# A nanobody interface with the manganese transport regulator

The target was the manganese transport regulator: MDTSNQNKKNITASLEDYLETIYFLNNEEGVRVTDIATHLSISKPSVNRAINTLKSQGLVTHEHYGALFLTDEGLKIAKNLAKRHFVLKRFLHKVLKVEASVAEQEACMIEHCLSAETFEKLEKFVDTVLKK

The starting nanobody, numbered sequentially along its chain, was: EVQLVESGGGLVQPGGSLRLSCAASGFTFSSDLMSWVRQAPGKGLEWIGRIFDFGMTRYNPSLESLVTISRDNSKNTLYLQMNSLRAEDTATYYCARERIIVNPKGVRRDYWGQGTTVTVSS

Predicted complex (target, then binder):
């Protein structure tokens, strides 16, 4: 465990995937557990457990009829993760010519590992190469 | 002052293609989500899709095969490419700025253009 966290929330890679998914699926009525389960191809009980953890960390809330919304903190984290995922997938698929489904899977694995500095450099590289 | 101005509408034959533009000013275009919405004569609004500030897109599933949304942040311009157009695609097409709103929660379209009309007819 990183002892330098000083009460910072520890968010697992799998929990970060849930936040990213909520951000992607967001609409006027919020996001339902069934939508997340379908998108991630996992069981509703698994989604519910992850949502309860995210709620306890102040990252999501439940509203009317079970709709999920991001909090301010959850939105900040989710935006960053969604951007990381998108840029990494584009890099793998469009720059390196990795097959789309593999690029998707590998982007998911990599996005949690990069420092902010490395990601920023990667993003600029991808933007430069693909704007041609 | 936020302004969104659509252009590129007109008459097109069935099966044809058309590219709509939305020129944005008065806000930091590169930081905002943008969407396209259409309204057929006598019908309600139909959401077409959104494009995130970093370029990811999400579409109305019923229109996904018909449309492509793109943006050029250096020109503050949003685009809608439409292909294989049908008579039922006749509508006024609007661009809108979207915000993910935490309080009240959800998605909001707070600024809209005046629209550009597309007519698909023989």
């Amino acid at each position: 465990m990183d002892t330098s966290n000083q009460n910072k929330k520890n968010i697992t890679a799998s929990l970060e995937d849930y936040l990213e998914t909520i951000y992607f699926l967001n609409n006027e009525e919020g996001v339902r557990v069934t939508d997340i389960a379908t998108h991630l191809s996992i069981s509703k009980p698994s989604v519910n457990r992850a949502i309860n953890t995210l709620k306890s960390q102040g990252l999501v809330t439940h509203e009317h009829y079970g709709a999920l919304f991001l909090t301010d903190e959850g939105l900040k984290i989710a935006k960053n993760l969604a951007k990381r995922h998108f840029v990494l997938k584009r890099f793998l698929h469009k720059v390196l010519k990795v097959e789309a489904s593999v690029a998707e899977q590998e982007a998911c694995m990599i996005e949690h590992c990069l420092s902010a500095e490395t990601f920023e450099k990667l993003e600029k590289f991808v933007d430069t190469v693909l704007k041609k | 002052e936020v302004q969104l101005v659509e252009s590129g509408g007109g008459l097109v034959q069935p099966g044809g293609s058309l590219r709509l533009s939305c020129a944005a000013s008065g806000f930091t275009f590169s930081s905002d989500l943008m969407s396209w919405v259409r309204q057929a004569p006598g019908k309600g609004l139909e959401w077409i899709g959104r494009i995130f500030d970093f370029g990811m897109t999400r579409y109305n599933p019923s229109l996904e095969s018909l449309v492509t949304i793109s943006r050029d942040n250096s020109k503050n311009t949003l685009y809608l490419q439409m292909n294989s157009l049908r008579a039922e695609d006749t509508a006024t097409y609007y661009c809108a700025r979207e915000r993910i709103i935490v309080n009240p929660k959800g998605v909001r379209r707070d600024y809209w253009g005046q629209g550009t009309t597309v007519t698909v007819s023989s």

All structures and binding outcomes described here were computational predictions, not experimental observations.

## CDR2 and CDR3 at the target surface

The first step, p.Arg58Asn, left predicted affinity about the same, so the starting design remained the baseline, the best design so far. In CDR2, Arg58 had lain against target Phe24 and Leu25 and hydrogen-bonded to the backbone of Leu25 and Asn26. Asparagine kept the Phe24 contact and bonded to that residue's backbone instead, which may have compensated.

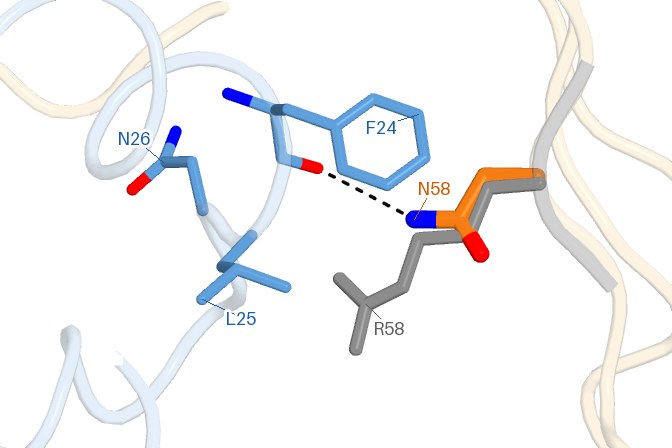
Binder p.Arg58Asn, with the old side chain in gray, the new in orange, and target Phe24, Leu25 and Asn26 in blue. Throughout, dashed lines are the polar contacts of just the one model drawn; the description keeps to bonds found in a majority of the models.

With p.Pro104Gly in CDR3, predicted affinity increased greatly, and this variant became the baseline. Proline had made no lasting contact, and glycine only grazed target Thr61, Glu63 and Phe69. Elsewhere, binder Asn103 gained a main-chain hydrogen bond with target Leu70, binder Val102 reached target Leu75, and binder Arg58 bonded to the target's Phe24 backbone, while binder Lys105 stopped packing against target Glu63 and Phe69. Glycine's flexibility probably let the loop settle more favorably.

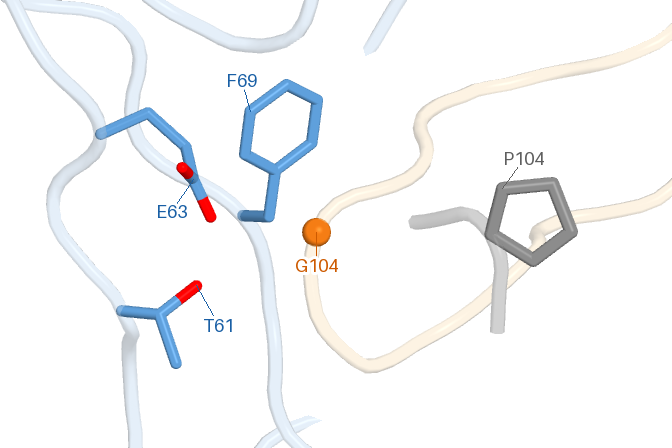
Binder p.Pro104Gly near target Thr61, Glu63 and Phe69, with the old binder superimposed on the new pose.

The p.Phe52Arg variant was predicted to bind much worse and was dropped. This CDR2 phenylalanine had rested against target Tyr23 and Phe24. Arginine hydrogen-bonded to Tyr23 but left Phe24, and binder Arg58 lost its bond to that target residue. Although binder Phe54 and Met56 gained contacts, the aromatic fit apparently mattered more.

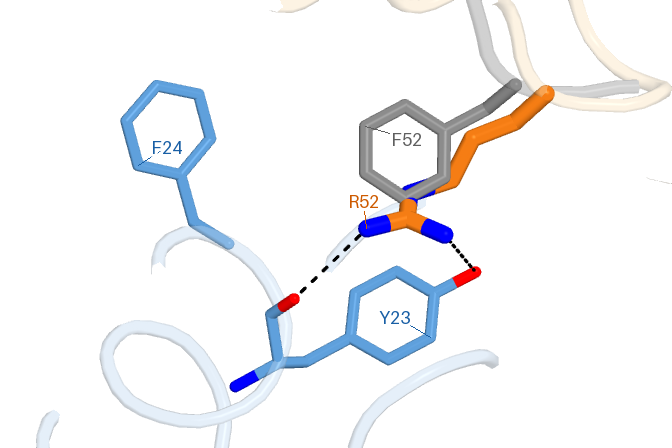
Binder p.Phe52Arg beside target Tyr23 and Phe24.

Predicted affinity decreased sharply with p.Arg58Pro, and the baseline stood. Arginine had bonded to the target backbone from Phe24 to Asn26, whereas the variant could not be placed reliably. Proline cannot donate such bonds and may also have distorted the binder's strand.

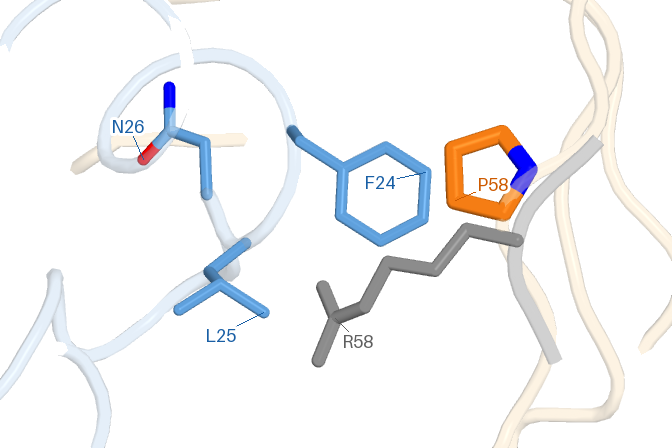
Binder p.Arg58Pro with target Phe24, Leu25 and Asn26.

## Along the CDR3 loop

The change p.Gly106Leu caused a large decrease in predicted affinity and was discarded. Glycine had sat in faint contact with target Asn26, Asn27, Glu28, Gly30 and Phe69. No dependable bound arrangement emerged for leucine, so crowding by its bulky side chain was only a plausible explanation.

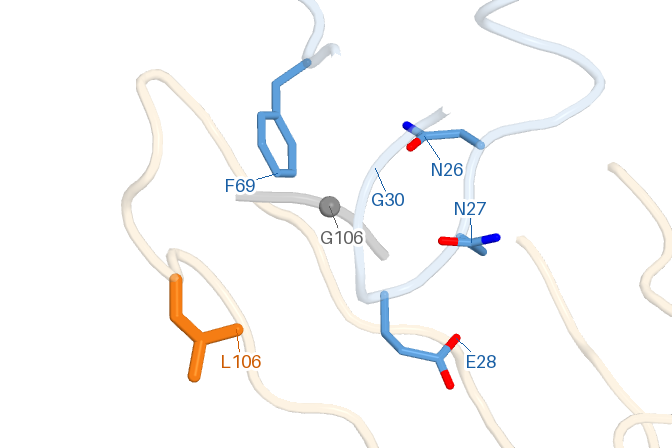
Binder p.Gly106Leu, overlaid on the earlier design's pose, with target Asn26, Asn27, Glu28, Gly30 and Phe69.

The p.Ile101Leu variant was predicted to bind better and became the baseline. Neither side chain touched the target consistently, so contacts did not explain the gain. Moving the branch point away from the backbone may have eased the loop's conformation.

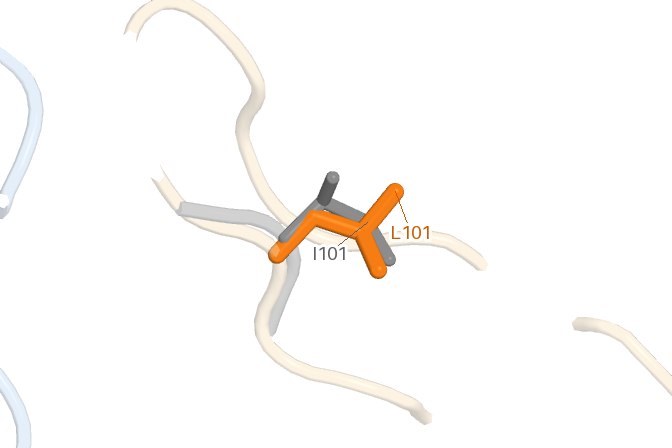
Binder p.Ile101Leu, with no target residue near enough to be drawn.

The same exchange one position earlier, p.Ile100Leu, decreased predicted affinity and was not kept. Isoleucine had bridged target Tyr23 and Leu75, while leucine held Tyr23 but traded Leu75 for the polar Asn26. The shape of isoleucine seemed better suited to spanning this hydrophobic patch.

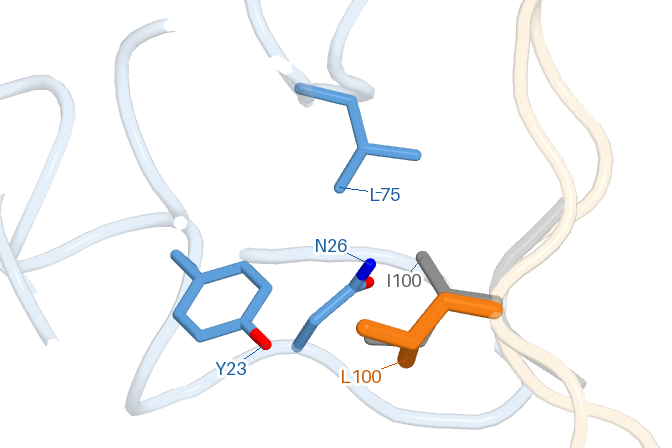
Binder p.Ile100Leu among target Tyr23, Asn26 and Leu75.

## CDR2 against the target helices

With p.Phe54Asn, the nanobody was predicted to bind far worse, and phenylalanine was retained. Its ring had covered Ala82, Lys83 and Phe86 on a target helix, whereas asparagine packed only against Phe86. A small amide was probably a poor substitute for a broad nonpolar surface.

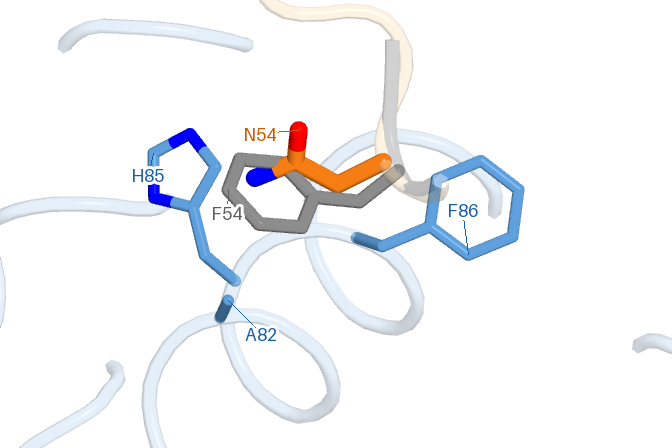
Binder p.Phe54Asn near target Ala82, His85 and Phe86, with the old binder superimposed on the new pose.

A steep decrease in predicted affinity followed p.Arg58Leu, which was set aside. In this baseline, arginine lay against target Phe24 and Leu25 and bonded to the backbone of Leu25 and Asn26. Leucine, with no side-chain donor, merely brushed Phe24 and Leu25. A salt bridge between binder Asp53 and target Lys79 also disappeared.

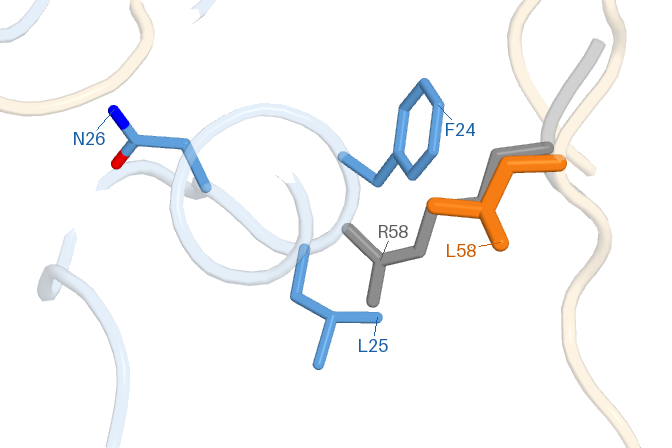
Binder p.Arg58Leu beside target Phe24, Leu25 and Asn26.

The p.Arg58Phe variant was also predicted to bind much worse, leaving the baseline in place. The ring met target Leu25, but arginine's Phe24 contact and hydrogen bonds were gone, as was the salt bridge from binder Asp53. Nonpolar bulk did not appear to replace bonding to the target backbone.

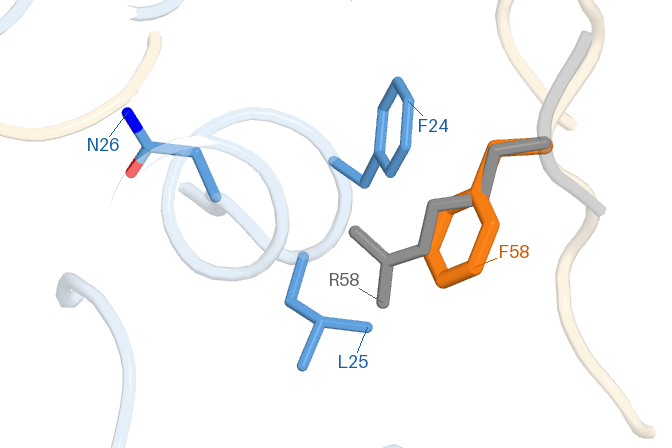
Binder p.Arg58Phe beside target Phe24, Leu25 and Asn26.

Reversing the charge with p.Arg58Glu greatly decreased predicted affinity, and the change was rejected. Glutamate only skimmed target Phe24, and the nanobody shifted. Binder Arg50 and Val107 lost their hydrogen bonds to the backbone of target Asn26 and Asn27, respectively. The carboxylate was probably repelled by the carbonyl oxygens that had suited arginine.

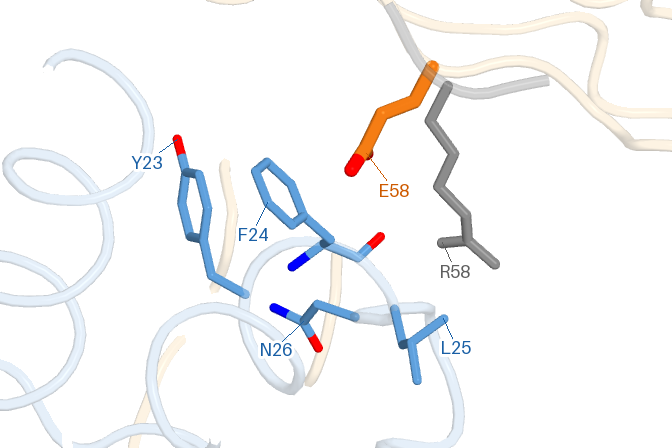
Binder p.Arg58Glu with target Tyr23, Phe24, Leu25 and Asn26.

After p.Asp53Glu, predicted affinity was essentially unchanged, and the baseline kept aspartate. Its salt bridge with target Lys79 gave way to marginal contact with Tyr23 and Lys79, and binder Asn103 lost its bond to target Leu70. Neither interaction seemed indispensable, so the missing salt bridge alone was unlikely to explain the results at binder position 58.

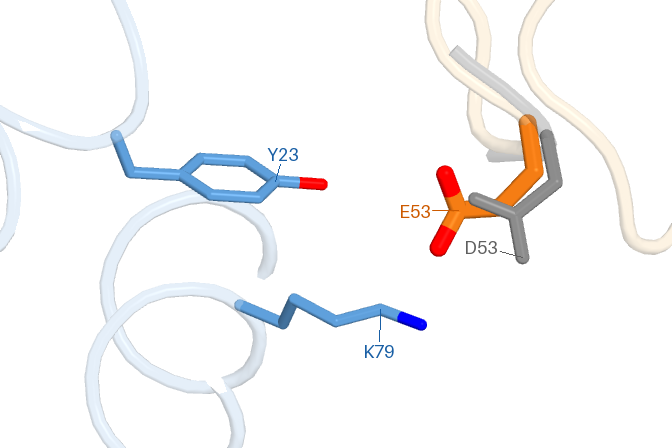
Binder p.Asp53Glu near target Tyr23 and Lys79.

The nanobody carrying p.Arg58Thr was predicted to bind far worse and was not carried forward. Threonine touched target Phe24 but made none of arginine's hydrogen bonds, and binder Asp53 again lost its salt bridge. Its hydroxyl perhaps lacked the reach. Among the replacements here, only asparagine, tested on the starting design, had bonded to the target backbone, and only it had preserved predicted affinity.

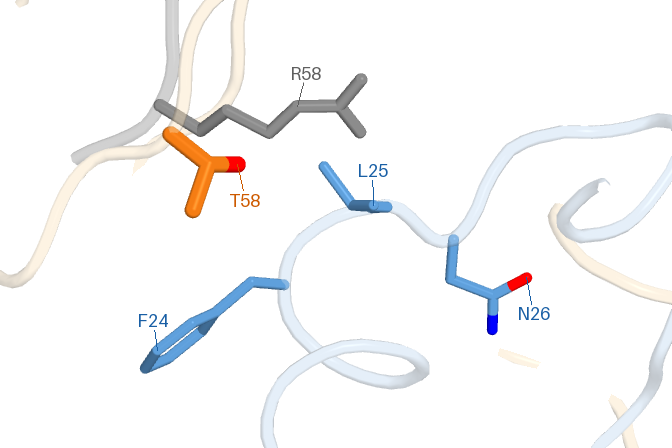
Binder p.Arg58Thr beside target Phe24, Leu25 and Asn26.

## The target loop from Asn26 to Glu28

The change p.Gly106Pro decreased predicted affinity severely and was dropped. Glycine had lightly touched this target loop and Phe69, but the variant's placement was too uncertain to yield contacts. Proline's ring may have added unwelcome bulk or forbidden a backbone shape that CDR3 needed.

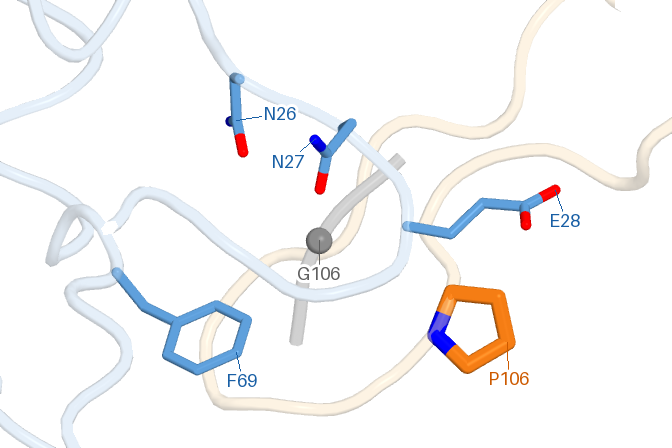
Binder p.Gly106Pro, overlaid on the earlier design's pose, with target Asn26, Asn27, Glu28 and Phe69.

With p.Gly106Thr, binding was again predicted to be much worse, and glycine stayed. Threonine leaned on target Glu28, while neighboring binder Val107 lost its main-chain hydrogen bond to target Asn27. Together with leucine and proline, this suggested that close approach to the target loop depended on glycine's small size or conformational freedom.

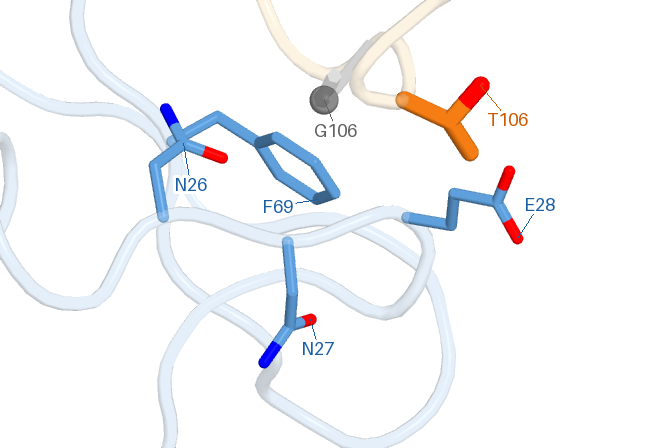
Binder p.Gly106Thr with target Asn26, Asn27, Glu28 and Phe69.

In CDR2, p.Arg50Ser brought a large decrease in predicted affinity and was discarded. Arginine had hydrogen-bonded to the backbone of target Asn26, whereas the much shorter serine made no persistent contact. Binder Arg58 also lost its packing and hydrogen bond with target Leu25, suggesting that Arg50 helped to hold this part of the interface in register.

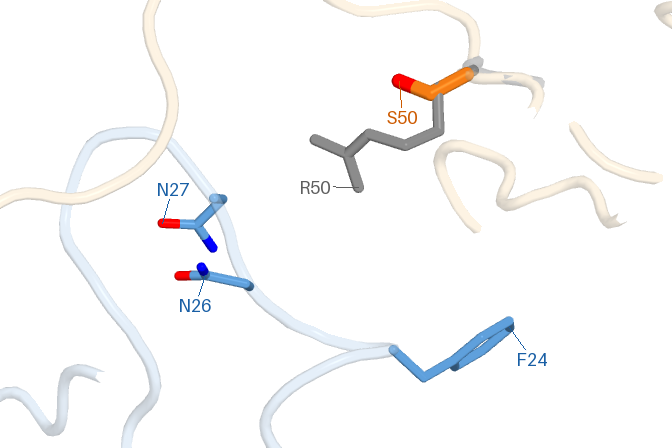
Binder p.Arg50Ser near target Phe24, Asn26 and Asn27.

## CDR3 against target Leu70 to Leu75

The p.Asn103Ser variant was predicted to bind worse, so asparagine remained. Both residues formed the same main-chain hydrogen bond with target Leu70, and the contacts left the difference unexplained.

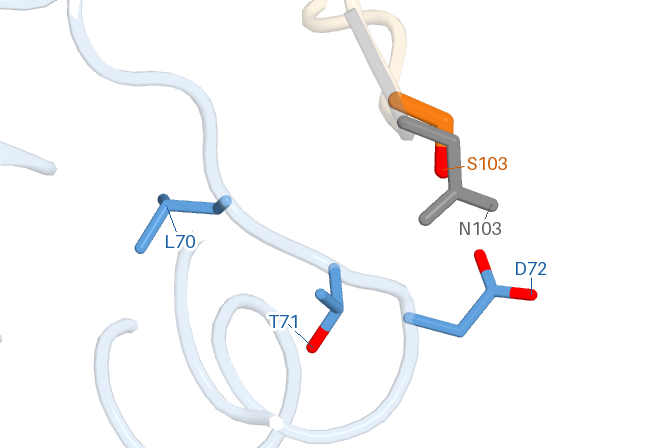
Binder p.Asn103Ser beside target Leu70, Thr71 and Asp72.

With p.Val102Thr, predicted affinity increased, and the variant became the baseline. Valine had nestled against target Thr71, Asp72 and Leu75. Threonine kept those contacts, added Leu70 and hydrogen-bonded to Asp72. It resembles valine in shape but carries a hydroxyl in place of a methyl group, which probably satisfied a polar partner without spoiling the fit.

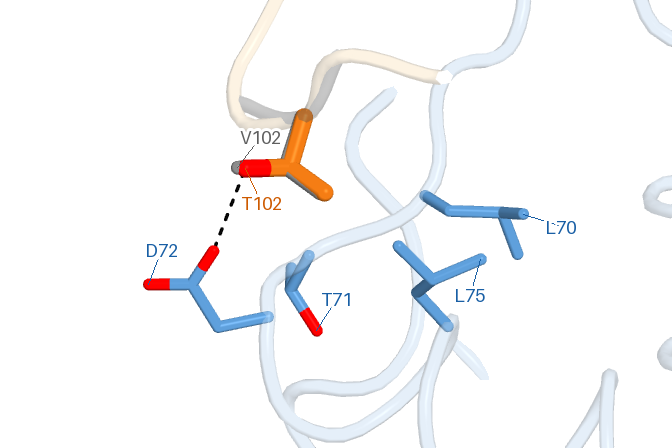
Binder p.Val102Thr among target Leu70, Thr71, Asp72 and Leu75.

## The interface as a whole

The best design combined p.Ile101Leu, p.Val102Thr and p.Pro104Gly, and was predicted to bind far better than the starting nanobody, with a confidently modelled interface.

Its sequence was: EVQLVESGGGLVQPGGSLRLSCAASGFTFSSDLMSWVRQAPGKGLEWIGRIFDFGMTRYNPSLESLVTISRDNSKNTLYLQMNSLRAEDTATYYCARERILTNGKGVRRDYWGQGTTVTVSS

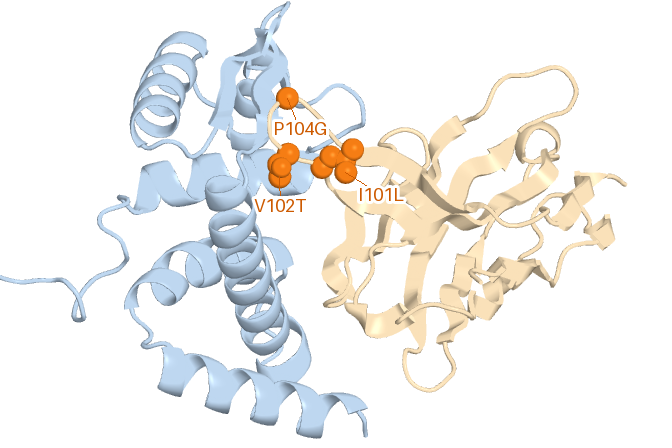
The final complex, with the target in pale blue, the binder in pale orange and side chains that differ from the start as orange spheres.

In CDR2, the predictions favored aromatic rings at binder positions 52 and 54, lying against target Tyr23, Phe24 and the helix bearing Phe86. Beside them, they favored hydrogen-bond donors able to reach the target backbone from Phe24 to Asn26: arginine at binder positions 50 and 58, with asparagine tolerated at 58 in the starting design. Either acidic residue served at binder position 53.

In CDR3, they favored Ile100 across target Tyr23 and Leu75, and Thr102 as a compact polar partner for target Asp72. Binder Gly104 and Gly106 appeared to permit main-chain pairing with target Leu70 and Asn27, while binder Leu101 and Asn103 were preferred for reasons the contacts did not reveal. The predictions argued against polar replacements for the binder's rings at 52 and 54, a short side chain at 50, residues at 58 that made no bond to the target backbone, proline at 104, and added bulk at 106.